Student: Which surface of the target, a YdhG-like domain-containing protein from Gammaproteobacteria, does this nanobody cover?

The target sequence is: MKSEIEAKFATYPAEAQRQLEAVRRLIFLVAEENHLGNVEETLKWGEASYLVKGGTTIRMDWKAKDPNAIKVCFHCQTRLIETFREIYQDEFEYEGKRAIVIPLDATLKEDPLGHCLQMALTYHSLKHRPLLGA

The starting nanobody is: QLQLVESGGGLVQAGGSLRLSCTASGSADHMGWFRQGPGKEREFVAVIVVETGRTYYVDSVKGRFTISRDNAKNTLYLQMNSLKSEDTAVYYCAAIQIPDDITVYWGKGTRVTVSS

Folding the sequences together gives this model.
């Protein structure tokens, strides 16, 4: 049975649906491969929203006003976009401190993007680190 | 302040192999390798999630490079096989601490030159 989110994506142009569904699959894959537990998938103010315990929210959508790209958004207080810009530079396009911008016609860079998604999904997981080798 | 020291760079013929090492002075959530070729911006090569061992690679190195970590030595490795001239670059170790304010630490780099 399709989720509420998948049903909403199906109302968009096919290329936008394809990109959003590809990013959605990658979010669930990253969570599974890293044993992060249940992914809470909800619509928040009309946008797909993803969270696991120990992470920060990932939001994504397509908007008719920017019809040639989707946006994957992160909470601006996390410094995630600034970090992605520092380490990935022009591997991605960015919007301010809020989003990675993915053109509809681009091939997803699944490993760089998967790593970005993992950082968001694990953002709050660790409060302390023991000394290495202790 | 996390310190990162790379080693293992050098001159190697195309088709050859090289292993880079990076020793860290403390803990990180992720560690990785990045590279900067002549006249290019720094680019992602590979990252490992320290706790789980999950790896991520840029497509151009998949099947040729392997990132790994020795927890006992607190050392990150990059095994580079089937090297090509386009792999010529300064390779940088990076460490990412995620909780609280995300901080990225960079090493000084180790030069890899692949001759044809």
């Amino acid at each position: 049975m399709k989720s509420e989110i998948e049903a909403k994506f199906a109302t968009y142009p096919a290329e936008a649906q394809r990109q959003l569904e590809a990013v959605r699959r990658l979010i669930f894959l990253v969570a599974e491969e890293n044993h992060l537990g249940n992914v809470e998938e909800t619509l928040k103010w009309g946008e797909a929203s993803y969270l696991v315990k120990g992470g920060t929210t990932i939001r994504m959508d397509w908007k008719a006003k920017d019809p040639n790209a989707i946006k994957v958004c992160f909470h601006c207080q996390t410094r995630l976009i600034e970090t992605f810009r520092e380490i990935y530079q022009d591997e991605f396009e960015y919007e301010g401190k809020r989003a990675i911008v993915i053109p509809l016609d681009a091939t997803l860079k699944e490993d760089p993007l998967g790593h970005c998604l993992q950082m968001a999904l694990t953002y709050h997981s660790l409060k302390h680190r023991p000394l290495l080798g202790a | 302040q996390l310190q990162l020291v790379e080693s293992g760079g050098g001159l190697v013929q195309a088709g050859g192999s090289l292993r880079l090492s990076c020793t860290a002075s403390g803990s990180a959530d992720h560690m990785g390798w990045f590279r900067q070729g002549p006249g290019k911006e720094r680019e992602f090569v590979a990252v490992i999630v320290v706790e789980t061992g999950r790896t991520y690679y840029v497509d151009s190195v998949k099947g040729r490079f392997t990132i790994s970590r020795d927890n006992a030595k607190n050392t990150l490795y990059l095994q580079m096989n089937s090297l090509k001239s386009e792999d010529t670059a300064v390779y940088y170790c990076a460490a990412i601490q995620i909780p609280d304010d995300i901080t990225v630490y960079w090493g000084k780099g180790t030069r890899v030159t692949v001759s044809s």

Tutor: It covers a mostly helical surface, including the target's E33 and N34, the stretch from R79 to Y88, and another from D111 to Y123. Numbering runs sequentially along each chain, with no antibody scheme. Every structure and outcome here is computed, and nothing is measured in a lab. Each step is compared with the working design, the best one so far.

Student: What does the binder swap I98M do?

Tutor: It is predicted to strengthen binding and enters the working design. Like isoleucine, methionine rests against the target's M119 and Y123. Elsewhere, binder R42 now meets target Q89, and binder I102 reaches M119. A flexible, unbranched chain may settle more easily into this hydrophobic patch.

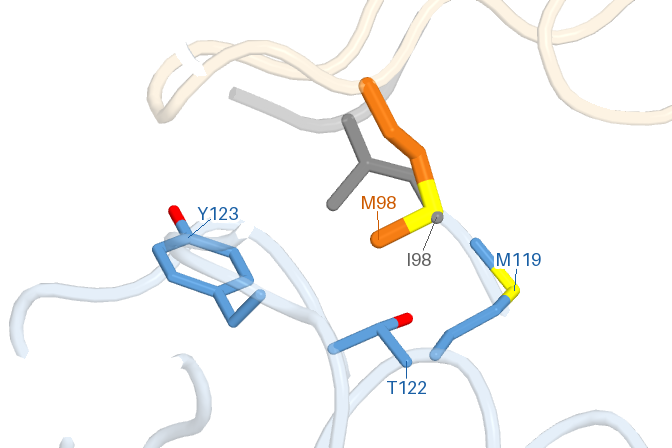
I98M beside target M119, T122 and Y123, with the old side chain gray, the new one orange and the target's residues blue. The close-ups each come from a single predicted structure, whose polar contacts are dashed; the discussion ignores those that don't recur across predictions.

Student: How about R54Y?

Tutor: That is a large predicted loss. The arginine lies against the target's E33 and N34, forming a salt bridge with E33. With tyrosine, the binder cannot be placed reliably, so there are no new contacts to read. Perhaps a broad, rigid ring fits this spot poorly.

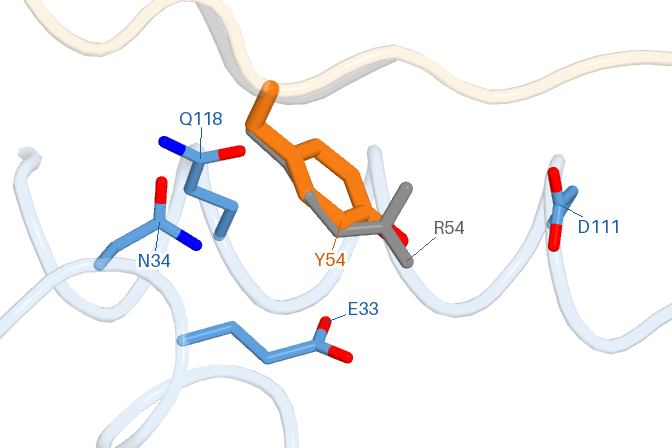
R54Y near target E33, N34, D111 and Q118.

Student: And V47N together with Y56L?

Tutor: The pair is computed to be strongly unfavorable. Binder V47 touches target H115, while binder Y56 spreads over the target's D111, G114 and H115. The variant has no dependable docking position. It makes a nonpolar contact polar and removes an aromatic ring, and either change could be responsible.

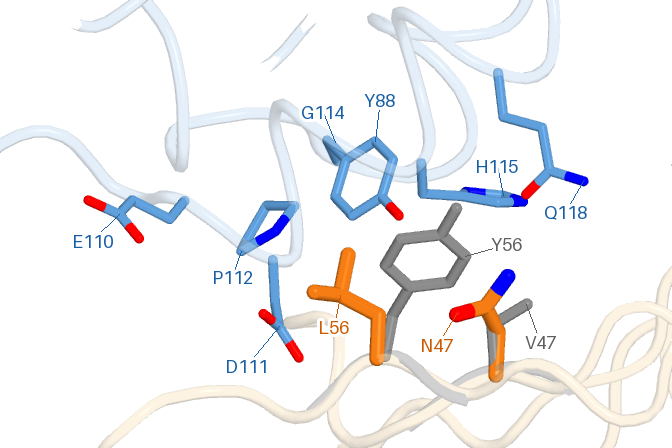
V47N and Y56L among target residues including Y88, D111, G114 and H115.

Student: What if Y56L is paired with M98V?

Tutor: This variant is predicted to bind far more weakly, and its placement is uncertain. Leucine lacks the flat face that tyrosine lays over target G114 and H115, and valine has less reach than methionine toward target M119 and Y123. Y56L is common to this step and the previous one, which makes it a suspect without isolating it.

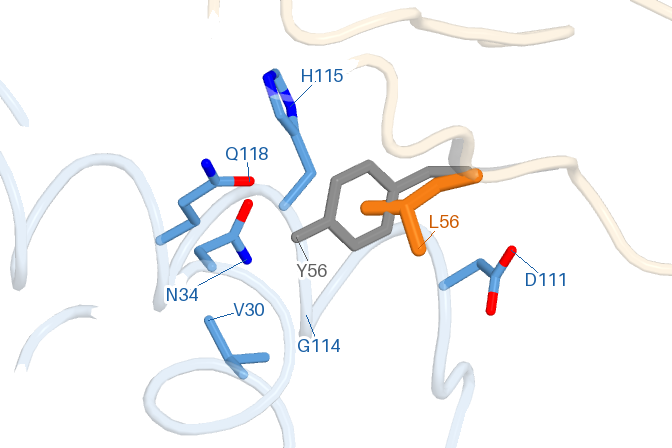
Y56L beside target N34, D111, G114 and H115.

Student: What happens with R54Y plus V104A?

Tutor: It comes out far behind in the prediction, with no trustworthy arrangement of the complex. Alanine would trim the binder's contact with target E86 and I87. But R54Y alone already brings a large loss, so the cost of V104A cannot be judged.

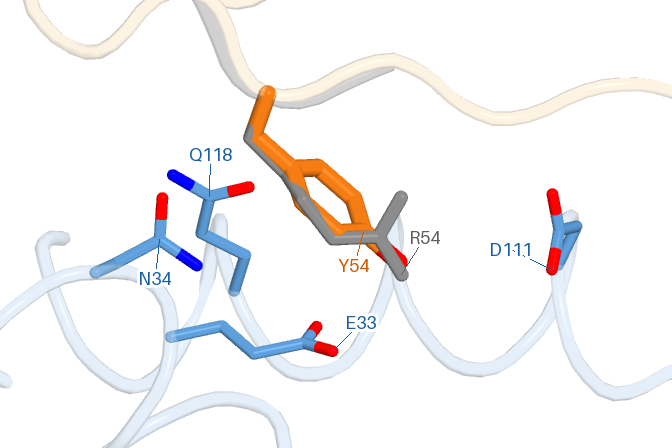
R54Y with target E33, N34, D111 and Q118 around it.

Student: And Y56S with V104A?

Tutor: Together they are predicted to weaken binding greatly, and the binder's position is unresolved. Both swaps shrink side chains that touch the target, one at D111, G114 and H115, the other at E86 and I87. Lost packing is a plausible cause, though the share of each is unknown.

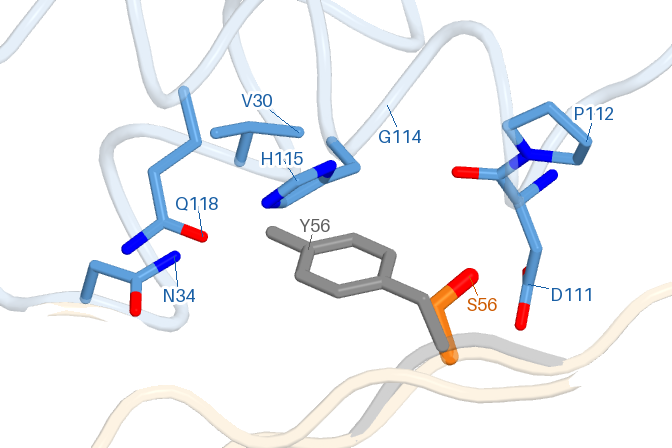
Y56S near target D111, P112, G114 and H115.

Student: What does V47L do?

Tutor: It is computed to be unfavorable, though less severely than those pairs. Leucine touches target H115 just as valine does, so the contacts don't explain the loss. The space may simply suit the shorter side chain.

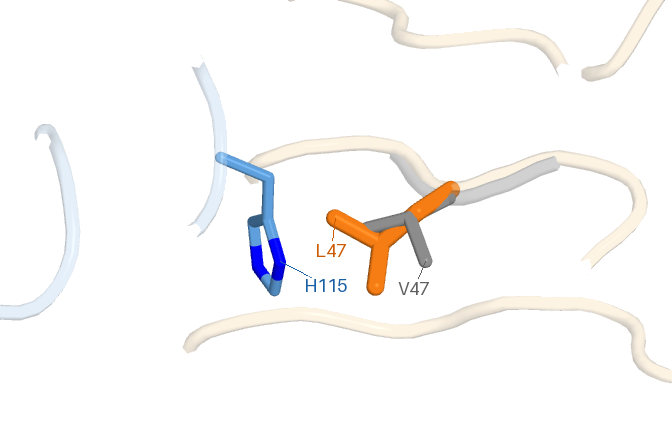
V47L next to target H115.

Student: How do S27K and I102R fare together?

Tutor: They give a large predicted loss. Binder I102 nestles among the target's L80, T83, M119 and Y123, with a backbone hydrogen bond to R79. Arginine keeps only a contact with R79. Position 27 goes from no steady contact to grazing target R129. Binder I96 gains target I87, but binder R42, R54 and D100 each lose an interaction. A charge in the largely nonpolar site around position 102 seems the likelier culprit, although the swaps are not separated.

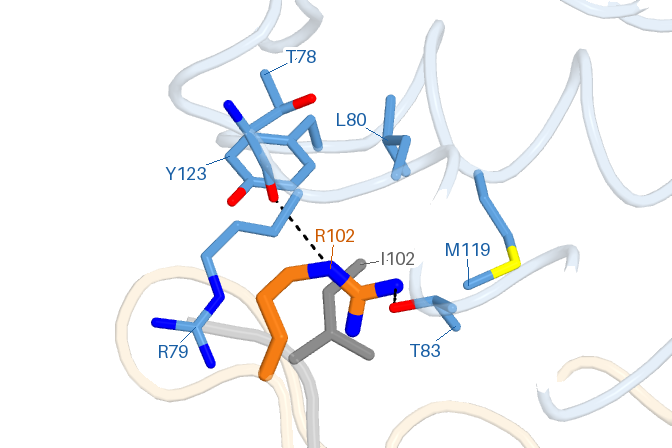
I102R among target R79, L80, T83, M119 and Y123.

Student: What about I102S alone?

Tutor: It is predicted to bind much more weakly. Serine holds none of isoleucine's contacts steadily, and the binder shifts on the target. Binder D100 loses its hydrogen bonds to target Y123 and H124, and binder R42 leaves Q89. This suggests that the hydrophobic bulk of I102 anchors the surrounding loop.

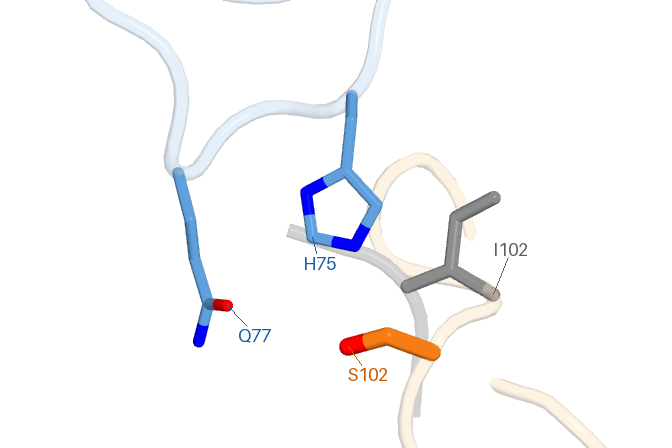
I102S shown with target H75 and Q77.

Student: What comes of Y56T?

Tutor: It is computed to be highly unfavorable, and no reliable binding geometry emerges. Threonine retains a hydroxyl but is probably too short to cover the target's D111, G114 and H115. Glycine has no side chain, so it leaves a shallow spot on a helix where a ring can lie close.

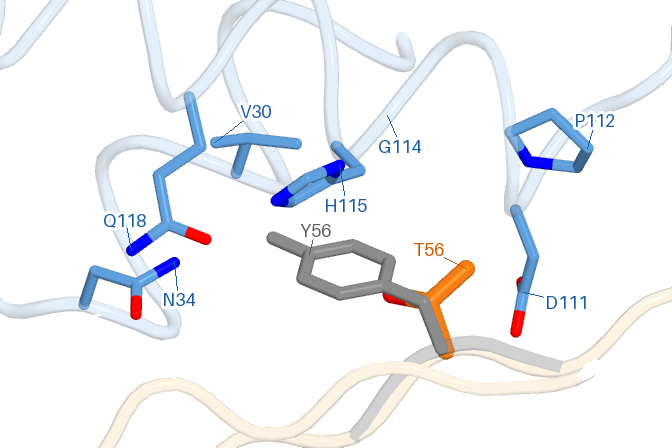
Y56T facing target D111, G114, H115 and Q118.

Student: And D29Y?

Tutor: That falls far behind in the prediction. Binder D29 has no consistent contact with the target, yet the tyrosine variant cannot be docked with confidence. The contacts offer no explanation, though an effect on the binder's own loop shape is possible.

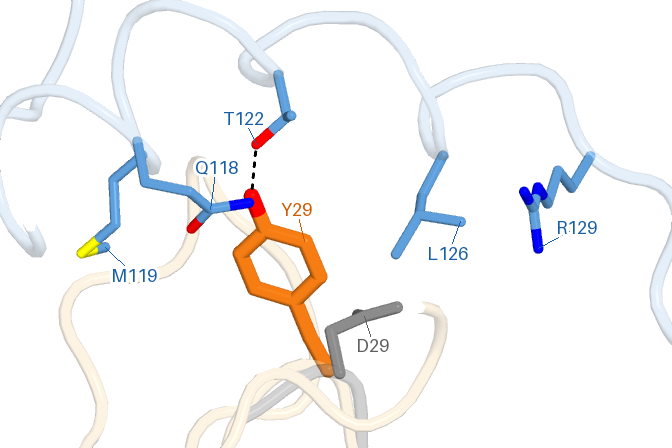
D29Y near target Q118, M119, T122, L126 and R129.

Student: What if D29Y comes with Y56W?

Tutor: The result is again a large predicted loss, with the placement in doubt. Tryptophan offers a bigger ring where tyrosine covers target D111, G114 and H115. Since D29Y is so costly alone, this step says little about whether that ring fits.

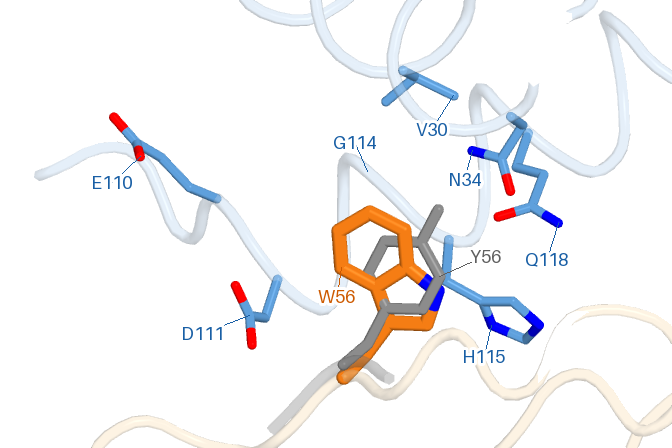
Y56W beside target N34, D111, G114 and H115.

Student: How does Y56Q do?

Tutor: It is predicted to weaken binding sharply, leaving no credible model of the complex. Glutamine has length and can form hydrogen bonds, but its flexible chain presumably cannot replace a ring lying across target G114 and H115.

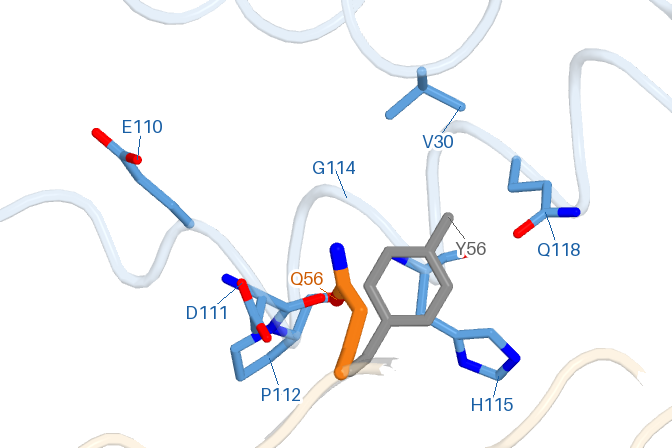
Y56Q near target D111, P112, G114 and H115.

Student: What is the effect of D100S?

Tutor: It is a predicted gain and joins I98M in the working design. Serine keeps the backbone hydrogen bond to target Y123 but gives up aspartate's bond to H124, and binder I102 loses touch with M119. These changes don't account for an improvement. One possibility is that a small neutral residue is easier to shield from water here.

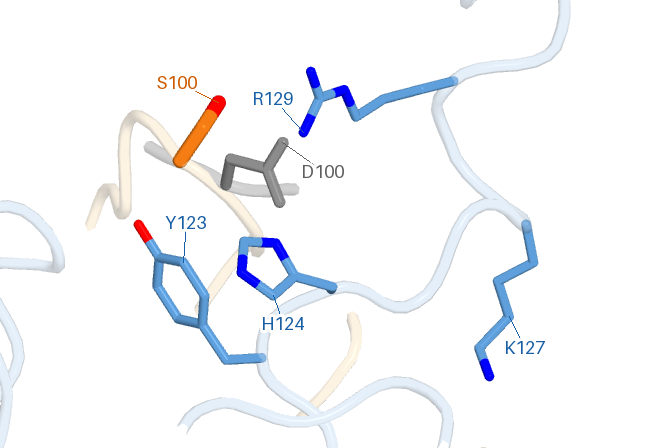
D100S beside target Y123, H124, K127 and R129.

Student: On that background, what does Y56S do alone?

Tutor: It comes out far behind in the prediction. In this working design the tyrosine hydrogen-bonds to target N34 as well as covering D111, G114 and H115. With serine the binder finds no convincing position, which again suggests that a hydroxyl without the ring is insufficient.

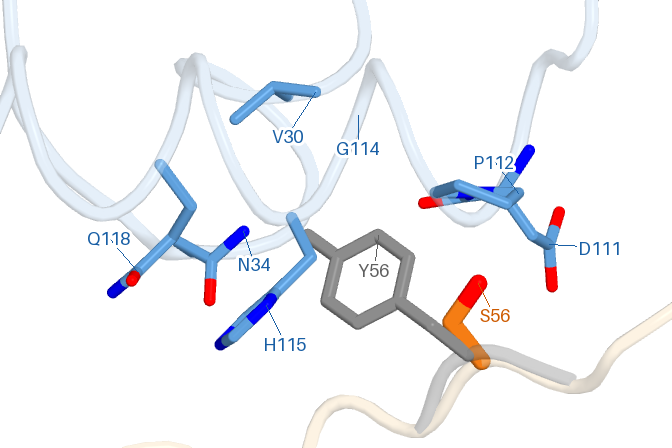
Y56S with target N34, D111, G114 and H115 around it.

Student: What about R54V with P99D?

Tutor: This variant is predicted to bind more tightly, and both swaps are carried forward. Valine still rests against target E33 and N34, so the salt bridge appears dispensable. Position 99 trades proline's contacts with target H124 and R129 for a faint touch on H128. Binder D101 now meets target R79 and binder I102 regains M119, while binder S100 loses its backbone bond to Y123. The loop may be settling differently, but neither swap can be credited alone.

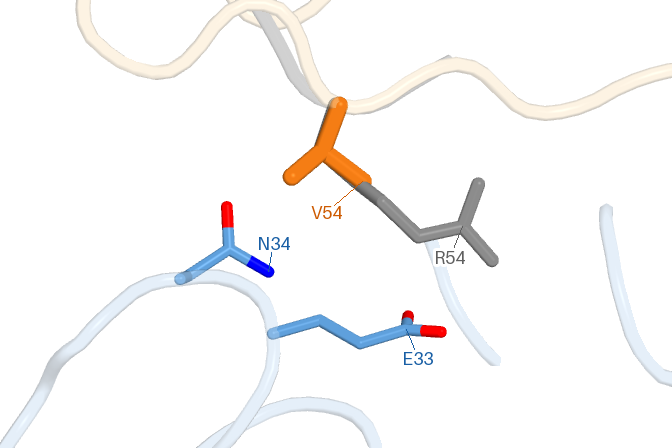
R54V next to target E33 and N34.

Student: And V47Q with T103E?

Tutor: They are computed to be strongly unfavorable. Glutamine keeps the contact with target H115 and adds a hydrogen bond to it, while position 103 has no steady partner before or after. Binder D29 gains target L126, but binder H30 loses its hydrogen bond to Q118, and binder I102 loses M119. The longer polar chain may disturb its neighbors, though the added charge could also matter. A new hydrogen bond does not guarantee a better interface.

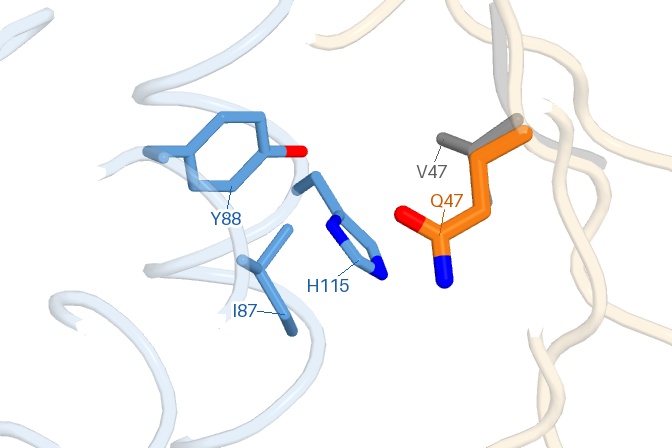
V47Q near target I87, Y88 and H115.

Student: What happens with D99G and S100D?

Tutor: Predicted binding is essentially unchanged, so the working design stays. Position 99 goes from grazing target H128 to grazing Y123, and position 100, previously without a steady partner, also brushes Y123. The binder's H30, D101 and I102 lose their links to target Q118, R79 and M119, respectively. Those links may be individually minor, and the effect of aspartate at 100 may depend on its neighbors.

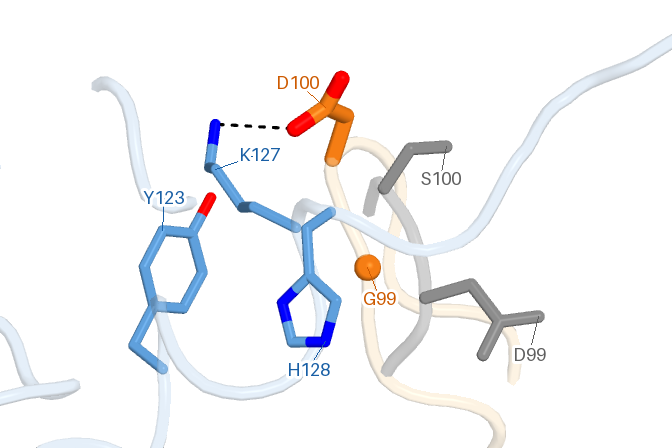
D99G and S100D beside target Y123, K127 and H128.

Student: Which design ranks best overall?

Tutor: The one carrying R54V, I98M, P99D and D100S. It is predicted to bind far more tightly than the start, and its interface is modelled with confidence.

Its sequence is: QLQLVESGGGLVQAGGSLRLSCTASGSADHMGWFRQGPGKEREFVAVIVVETGVTYYVDSVKGRFTISRDNAKNTLYLQMNSLKSEDTAVYYCAAIQMDSDITVYWGKGTRVTVSS

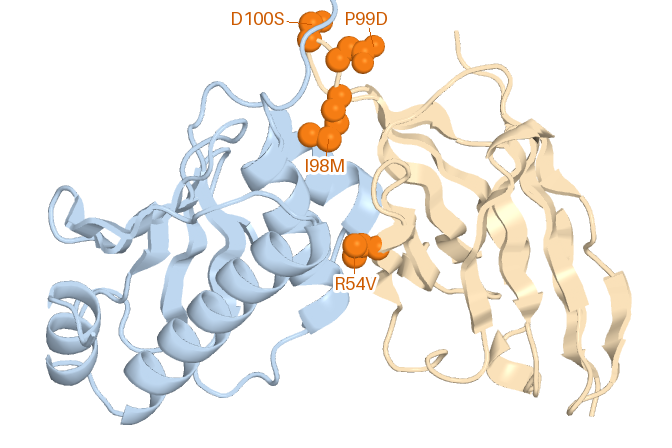
The whole final complex, with the target pale blue, the binder pale orange and the side chains that differ from the start as orange spheres.

Student: So what does this target want from a binder?

Tutor: The predictions favor tyrosine at binder position 56, lying over target D111, G114 and H115, and hydrophobic isoleucine at 102, among target L80, T83, M119 and Y123. They also favor flexible methionine at 98 against target M119 and Y123, and compact valine at 47 against target H115. Valine at 54 does well alongside aspartate at 99, while 99 and 100 accept some variation among small residues. Binder F34, F44 and W106 cover target I87 and Y88, and binder K62 pairs with target D111, though no swap tests them.

The predictions argue against small or non-aromatic polar replacements at 56, serine and probably arginine at 102, longer side chains at 47, and tyrosine at 29 or 54. Overall, they favor side chains shaped to pack closely on these helices over simply adding polar bonds.